The target is an EthD domain-containing protein.

Target sequence: MGKSQGLFSVTISAKRKPGMDEDAYHKYISETHAGHLKHLLVEKKIVDYTMDIENLFPNLPSINRSPYDAFVTIVFRNIEDYVSVKNDPHYMSVVNPDHGNFADGPSTMMSFGWFEKHVADGKLVEG

Starting antibody Fv, with its heavy (HC) and light (LC) chains each numbered sequentially: VH: EVQLQQSGAELVRPGALVKLSCKASGFTFTLYVLHWVKQRPEQGLELIGWIYLGNGVTIYDPKFQDKASITADTSSNTAYLQLSSLTSEDTAVYYCARNDFFALGYWGQGTTLTVSS VL: DIKMTQSPSSMSASLGESVTITCKASRDIFKELSWYQQKPWKSPKTLIYYADQLDDGVPSRFSGSGSGQDYSLTISSLESDDTATYYCLQLFTKYFTFGSGTKLELK

Computed backbone of the complex, before any changes:
Amino acid sequence: MGKSQGLFSVTISAKRKPGMDEDAYHKYISETHAGHLKHLLVEKKIVDYTMDIENLFPNLPSINRSPYDAFVTIVFRNIEDYVSVKNDPHYMSVVNPDHGNFADGPSTMMSFGWFEKHVADGKLVEG
Amino acid sequence: EVQLQQSGAELVRPGALVKLSCKASGFTFTLYVLHWVKQRPEQGLELIGWIYLGNGVTIYDPKFQDKASITADTSSNTAYLQLSSLTSEDTAVYYCARNDFFALGYWGQGTTLTVSS
Amino acid sequence: DIKMTQSPSSMSASLGESVTITCKASRDIFKELSWYQQKPWKSPKTLIYYADQLDDGVPSRFSGSGSGQDYSLTISSLESDDTATYYCLQLFTKYFTFGSGTKLELK
Repeated sequence: MGKSQGLFSVTISAKRKPGMDEDAYHKYISETHAGHLKHLLVEKKIVDYTMDIENLFPNLPSINRSPYDAFVTIVFRNIEDYVSVKNDPHYMSVVNPDHGNFADGPSTMMSFGWFEKHVADGKLVEG
Repeated sequence: EVQLQQSGAELVRPGALVKLSCKASGFTFTLYVLHWVKQRPEQGLELIGWIYLGNGVTIYDPKFQDKASITADTSSNTAYLQLSSLTSEDTAVYYCARNDFFALGYWGQGTTLTVSS
Repeated sequence: DIKMTQSPSSMSASLGESVTITCKASRDIFKELSWYQQKPWKSPKTLIYYADQLDDGVPSRFSGSGSGQDYSLTISSLESDDTATYYCLQLFTKYFTFGSGTKLELK
């Protein structure tokens, strides 16, 4: 099995709650929701937590723009680290229910895969 | 294999206290949440509460806040449910179950508690 | 707290028929719903997790569907062994909630 960097990721593709203002969504997910989660992720040895929040460059030509409002990625070395986040009382009590304040449940998608960096901070990742 | 082995049936008097146990094997105990669930005869399933076995933090359904105490002993891989001030309403089967992310994937066999004068 | 409305409370059906049991949550639970089968004097057994994922060893005639607030369990080609009570469970919030159950009997 190709485990060149030993990293895995989960990516959440999400739409904002119906009727929620785009700027309010961006502020909420970046500040409030991330604020609820990021310290737990550090405690559980999660490698990376990133958000790609859409609606930039609407006039740039593109073939097929994604219908999602955000892509959130969590990177981990061991599935056990990710499991320990999801099973933590803080996650179950605070983080998970908070999705109801900004996210559209029916359209939410999850994907799991190998995570690889090939360029970081403008430099080739040597390997 | 994953197993949750519960303690045997109990017959107790009203007003008494009982401690039920759930011994785990076949998995890393401290990575999981363990739930306690009550089922009275001809009634549905009710959450009592749960414990994160990694640090001992507990959550109780408000109905059981003054009735139940959930603990665990990581040295013996055993979780406990203590029920106090027993009444006939506490007569039920009590299950422990492991939270497997999106489901209670493994259940103990259940412990029957009968509260009888 | 999230309320789970499960229906019907009981039903009768013939061998080989298809039946559907529904659960409606009082708010979006993001597919964090599971289905259980319980036979008399036995522990519940997991059938479906994450709304539509079949648990290992469960026959493919069981299927789950739904998202948001509305979820269902379908049992196709009923067999005599399917006589049981079925429950849904939401695991979205800290006070997870079972449906009231559906008692299935074969005619």

Every structure and binding outcome described here is a prediction drawn from a computed interface, and none is measured.

With LC F30→D, the predicted association of the binder with the target deteriorates. In the starting design, this CDR-L1 phenylalanine lies against target H99, G100, A103, D104 and G105, where the small residues leave backbone accessible to a flat ring. The aspartate candidate cannot be placed on the target with confidence, plausibly because it gives up that ring and brings a negative charge toward target D104. The starting sequence remains the working design.

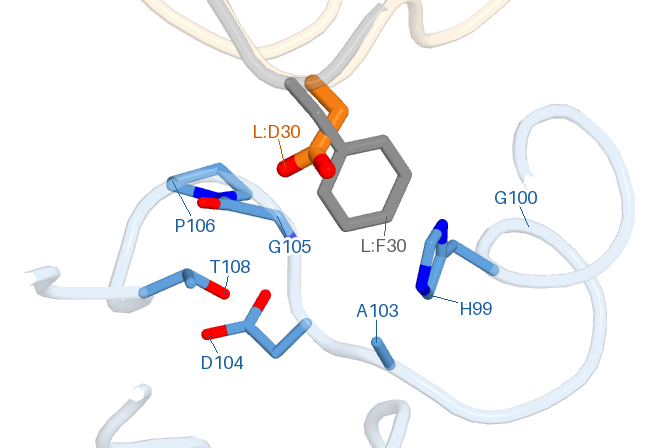
LC F30→D beside target H99, G100, A103, D104 and G105, with the old side chain in gray, the new one in orange and target residues in blue. In every panel, a dashed line is a polar contact in that particular model; some don't hold up in repeat predictions, and the text doesn't count them.

HC V57→S/LC F30→K, applied to the working design, yields a looser binder in the model and is discarded. HC V57 in CDR-H2 normally touches target P89, so both replacements put polar side chains where there was nonpolar packing. No reliable pose emerges, and the two effects cannot be separated. Still, a loss with either charge at LC 30 is consistent with the missing ring being the problem.

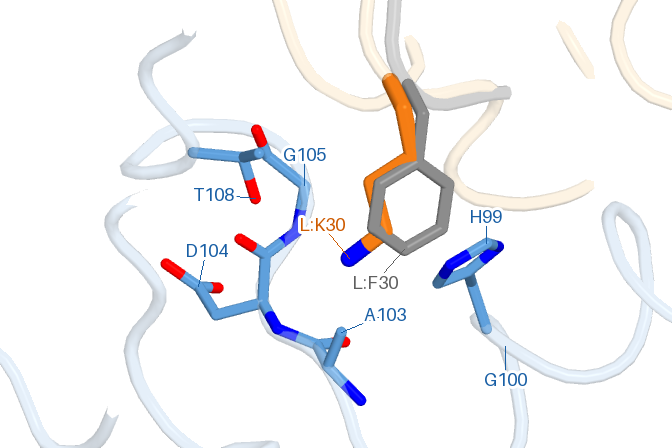
LC F30→K, with the candidate laid onto the earlier design's pose, near target H99, G100, A103, D104 and G105.

LC K31→N leaves the Fv a stronger predicted binder and enters the working design. The replacement removes a positive charge from CDR-L1, directly beside LC F30. Neither lysine nor asparagine keeps a stable contact with the target, so the contacts do not explain the gain.

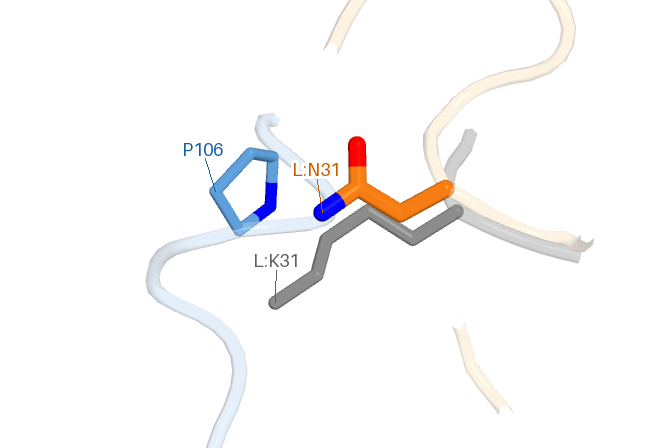
LC K31→N near target P106, with the old binder laid onto the new pose.

Per the model, HC F101→L probably boosts affinity for the target, and it is carried forward. The CDR-H3 phenylalanine rests against V83 and K86 on a target helix, whereas the leucine in this candidate retains only the contact with K86. Added contact is therefore not the evident cause. A smaller, branched hydrophobic side chain may simply fit this helical surface more easily than a rigid ring.

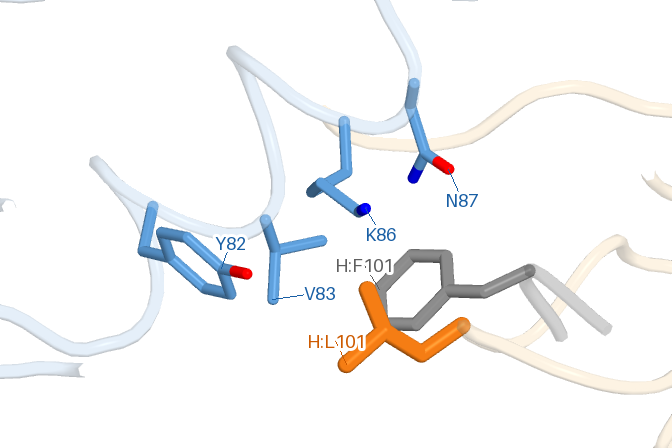
HC F101→L beside target Y82, V83, K86 and N87.

The binder bearing HC W50→E is predicted to stick to the target less well than the working design, which is retained. The CDR-H2 tryptophan covers target P89 and M92, while glutamate finds no lasting partner, as might be expected of a charged group facing a nonpolar patch. Hydrogen bonds also disappear between the HC L31 backbone and target N87, and between HC Y52 and target K44. In exchange, HC Y52 meets target D88, LC E32 forms a salt bridge with target K86, and LC D28 no longer sits close to the like-charged target D104. These gains apparently do not offset the losses.

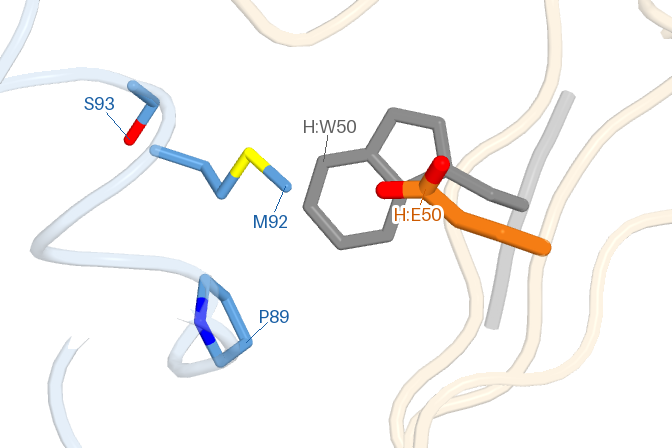
HC W50→E beside target P89, M92 and S93.

Carrying LC L91→S, the binder is expected to bind better, and it becomes the working design. This CDR-L3 position only grazes target N96 with either side chain, and the contact changes appear on the other chain. A backbone hydrogen bond to target N87 now comes from HC V33 instead of HC L31, HC V33 reaches target M92, and HC N99 also hydrogen-bonds to target N87. The smaller serine may act indirectly, giving the HC loops room to settle around that asparagine.

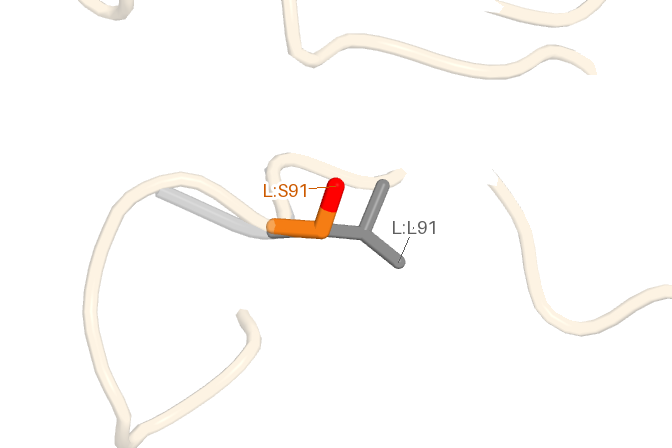
LC L91→S, with no target residue close enough to be drawn.

With LC Q53→L, the modelled association with the target seems to hold. This CDR-L2 position makes no persistent target contact as either a polar or a hydrophobic residue, which fits the lack of effect. The working design keeps its glutamine.

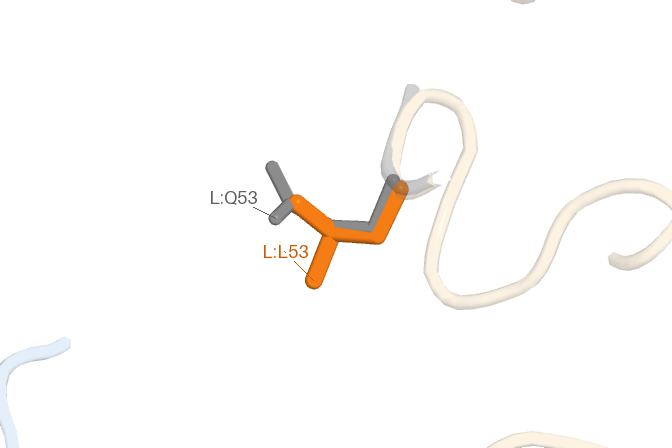
LC Q53→L, with no target residue near enough to appear.

LC D52→N/LC D55→N yields a binder computed to be equivalent to the working design, and the pair is not adopted. Both CDR-L2 positions lack steady contact with the target before and after. Exchanging the carboxylates for amides removes negative charge while nearly preserving shape, so the interface appears fairly indifferent to charge here.

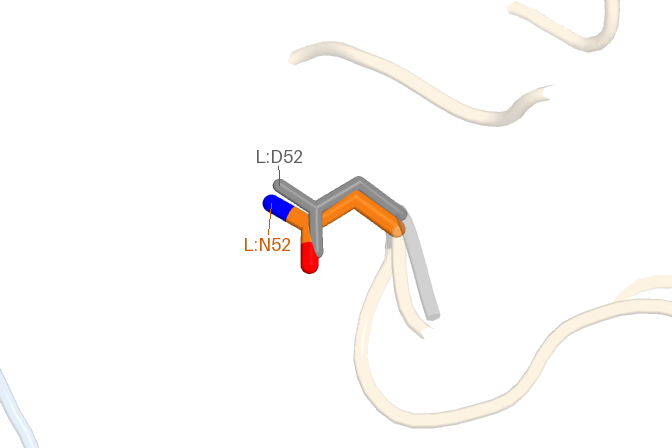
LC D52→N, with no target residue within drawing distance.

HC Y32→L leaves the Fv a weaker predicted binder and is set aside. The CDR-H1 tyrosine leans on target V83, a contact that leucine does not maintain. The neighbouring HC V33 also loses its backbone hydrogen bond to target N87 and its packing against target M92, suggesting that the tyrosine helps position the loop. A new hydrogen bond from LC R27 to the backbone of target P97 does not appear to compensate.

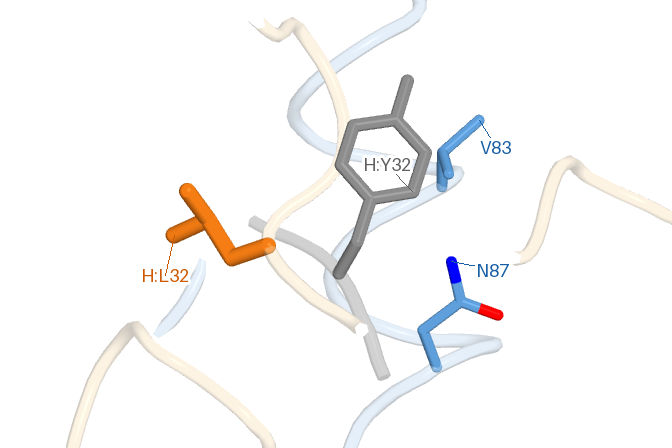
HC Y32→L beside target V83 and N87.

Per the model, HC Y32→T/LC F30→G probably lowers affinity by a large margin, so the working design stands. The candidate removes both the ring that meets target V83 and the ring that covers target H99, G100 and A103 to G105, and its binding pose is uncertain. Losing aromatic packing in CDR-H1 and CDR-L1 together could account for the severity, although the share of each replacement is unknown.

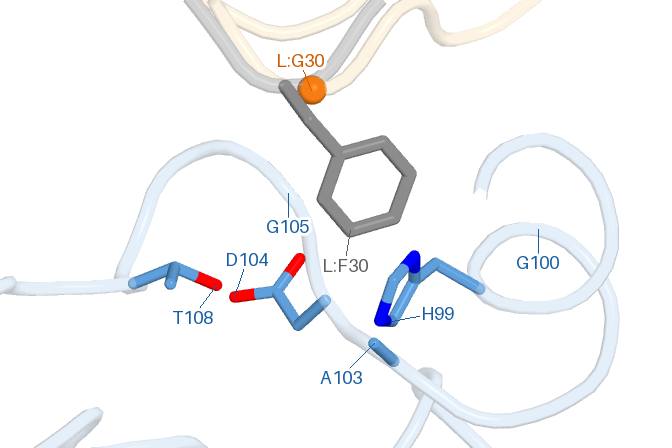
LC F30→G beside target H99, G100, A103, D104 and G105.

The binder bearing HC Y52→F/LC K94→Q is expected to stick about as well as the working design, which stays unchanged. In CDR-H2, phenylalanine preserves the tyrosine's packing against target N87 and P89 but lacks the hydroxyl that bonds to target K44. In CDR-L3, glutamine touches target S93 as lysine does. Unless opposing effects cancel, neither the hydroxyl nor the positive charge seems to contribute much.

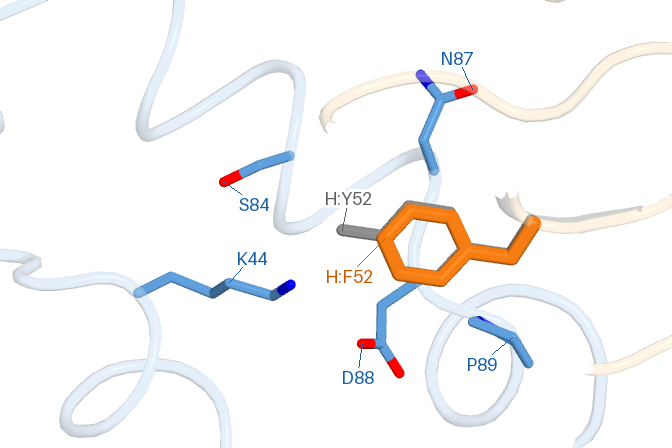
HC Y52→F beside target K44, S84, N87, D88 and P89.

Carrying HC V33→S/HC L53→S, the binder binds better in the model, and both replacements join the working design. In CDR-H1, HC S33 gives up the valine's contact with target M92, but it keeps the packing and backbone hydrogen bond to target N87 and adds a side-chain hydrogen bond to the same residue. HC 53, in CDR-H2, has no stable target contact in either form.

Nearby, HC L31 gains contact with target S84, HC Y32 hydrogen-bonds to target E80, and HC Y52 meets target D88. The close approach of LC D28 to the like-charged target D104 is also relieved. A small hydroxyl group pairing with the amide of target N87 is an attractive explanation, but neither replacement is tested alone.

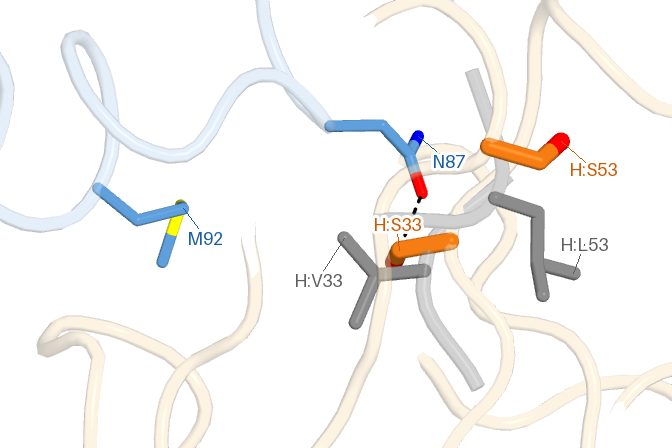
HC V33→S/HC L53→S, shown with target N87 and M92.

With HC S33→Y/LC S91→H, the predicted association deteriorates sharply, and both serines are kept. The tyrosine makes broad contact, lying against target S84, N87, D88 and P89 and hydrogen-bonding to D88 and the S84 backbone. However, the serine's hydrogen bonds to target N87 vanish, HC L31 leaves target S84, and HC Y52 loses its hold on target K44 and N87. In CDR-L3, histidine merely brushes target M92, where serine brushes M92 and N96. Extra bulk at either position may disturb the fit around target N87, a cost that the new contacts apparently cannot repay.

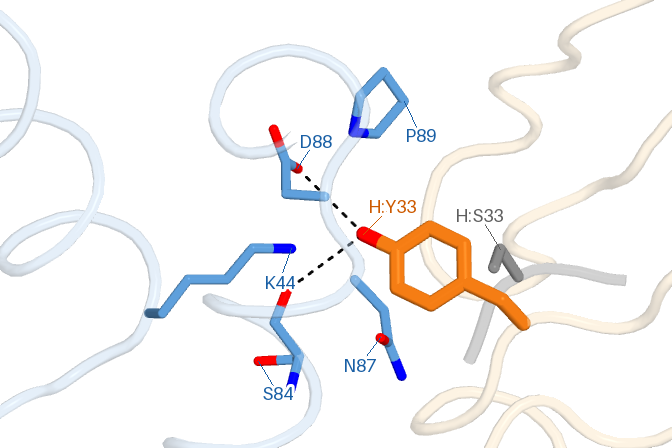
HC S33→Y beside target K44, S84, N87, D88 and P89.

LC T93→F, applied to the working design, yields an equivalent predicted binder and is not taken up. The CDR-L3 threonine has only glancing contact with target M92, whereas phenylalanine settles against target P97. Aromatic rings generally pair well with proline, but the added packing brings no clear benefit here.

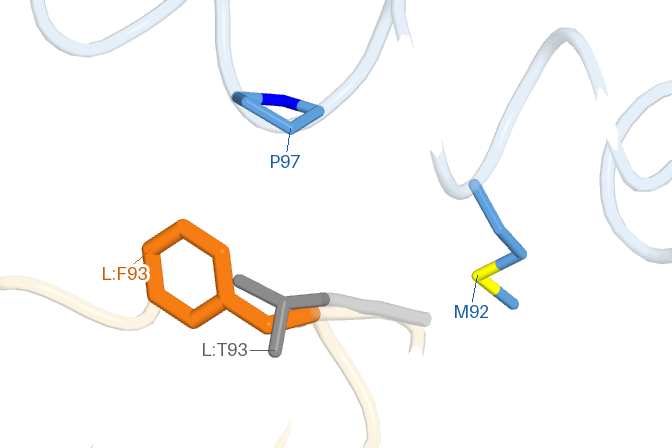
LC T93→F beside target M92 and P97.

HC N99→Q/LC F96→L leaves the Fv about an equally good binder in the model, and the working design is unchanged. In CDR-H3, the longer glutamine still touches target N87 but loses the asparagine's hydrogen bond to it. In CDR-L3, leucine scarcely reaches target M92, against which phenylalanine packs. Both contacts thin without an evident penalty, so they do not readily explain the outcome.

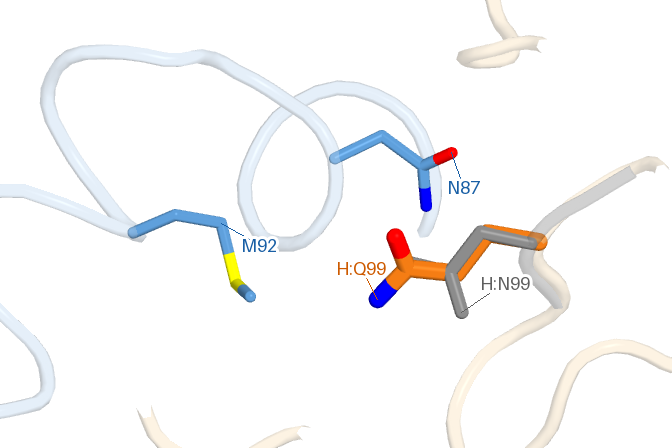
HC N99→Q beside target N87 and M92.

Per the model, LC Q53→L, now made in the working design that includes HC S33 and HC S53, probably does not alter affinity. As before, neither side chain engages the target steadily from CDR-L2, and the glutamine stays.

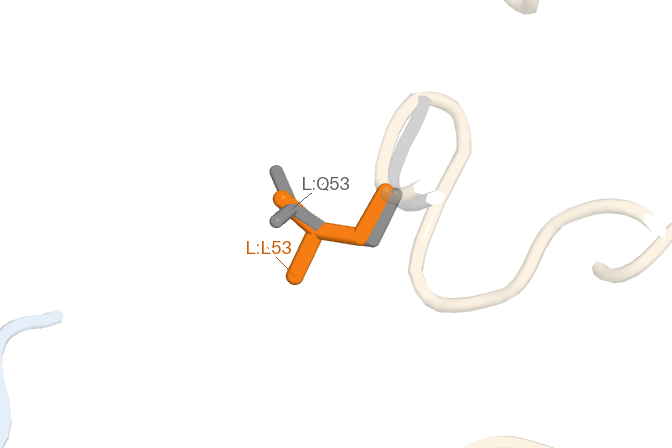
LC Q53→L, with no target residue close enough to be shown.

The binder bearing HC S33→D/LC F30→I is predicted to stick far less well than the working design and is rejected. No trustworthy pose is obtained, so any explanation rests on the old contacts. Aspartate introduces a charge where the neutral serine hydrogen-bonds to target N87. Isoleucine, although hydrophobic, lacks the flat face that phenylalanine presents to target H99, G100 and A103 to G105. Either change, or both, could be responsible.

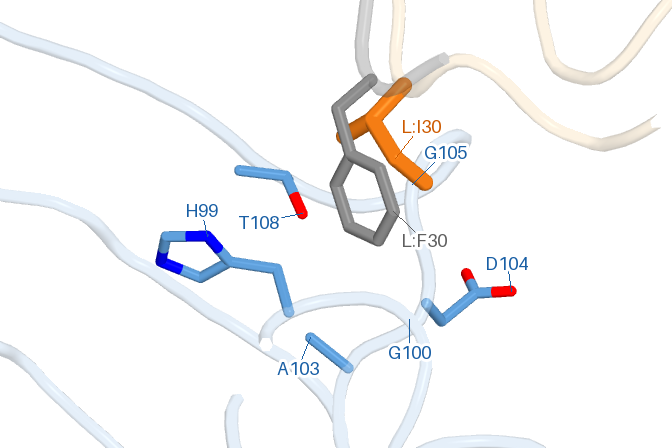
LC F30→I, with the candidate laid onto the earlier design's pose, near target H99, G100, A103, D104 and G105.

The best design overall carries HC V33→S/HC L53→S/HC F101→L/LC K31→N/LC L91→S. It is predicted to bind far better than the starting design, and its interface is modelled with confidence.

Final sequence: VH: EVQLQQSGAELVRPGALVKLSCKASGFTFTLYSLHWVKQRPEQGLELIGWIYSGNGVTIYDPKFQDKASITADTSSNTAYLQLSSLTSEDTAVYYCARNDLFALGYWGQGTTLTVSS VL: DIKMTQSPSSMSASLGESVTITCKASRDIFNELSWYQQKPWKSPKTLIYYADQLDDGVPSRFSGSGSGQDYSLTISSLESDDTATYYCLQSFTKYFTFGSGTKLELK

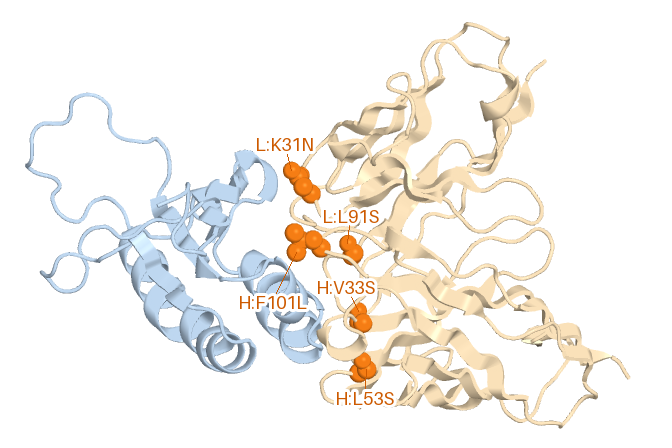
The whole final complex, with the target in pale blue, the binder in pale orange and the side chains that differ from the start as orange spheres.

Against this target, the predictions favor a close polar fit around target N87, flanked by aromatic and hydrophobic packing. The preferred design uses a small, neutral serine at HC 33 to hydrogen-bond to that asparagine, together with serine at HC 53. Around it, HC Y32 meets target E80 and V83, and HC W50 covers target P89 and M92. HC 52 supplies another ring, apparently with or without its hydroxyl. Leucine is preferred to phenylalanine at HC 101, which in the final complex lies against target Y82, V83, K86 and F112.

On the LC, the predictions favor keeping F30 against the glycine-containing stretch from target H99 to G105, since every candidate that replaces it fares worse and lacks a reliable pose. They also favor a small serine at LC 91 and a neutral asparagine at LC 31, although these have little or no direct contact with the target. The replacements tried in CDR-L2 and at LC 93, 94 and 96 offer no predicted advantage. The changes to avoid are removing the rings at LC 30, HC 32 or HC 50 and, on the less direct evidence of paired replacements, adding charge or bulk at HC 33 or bulk at LC 91.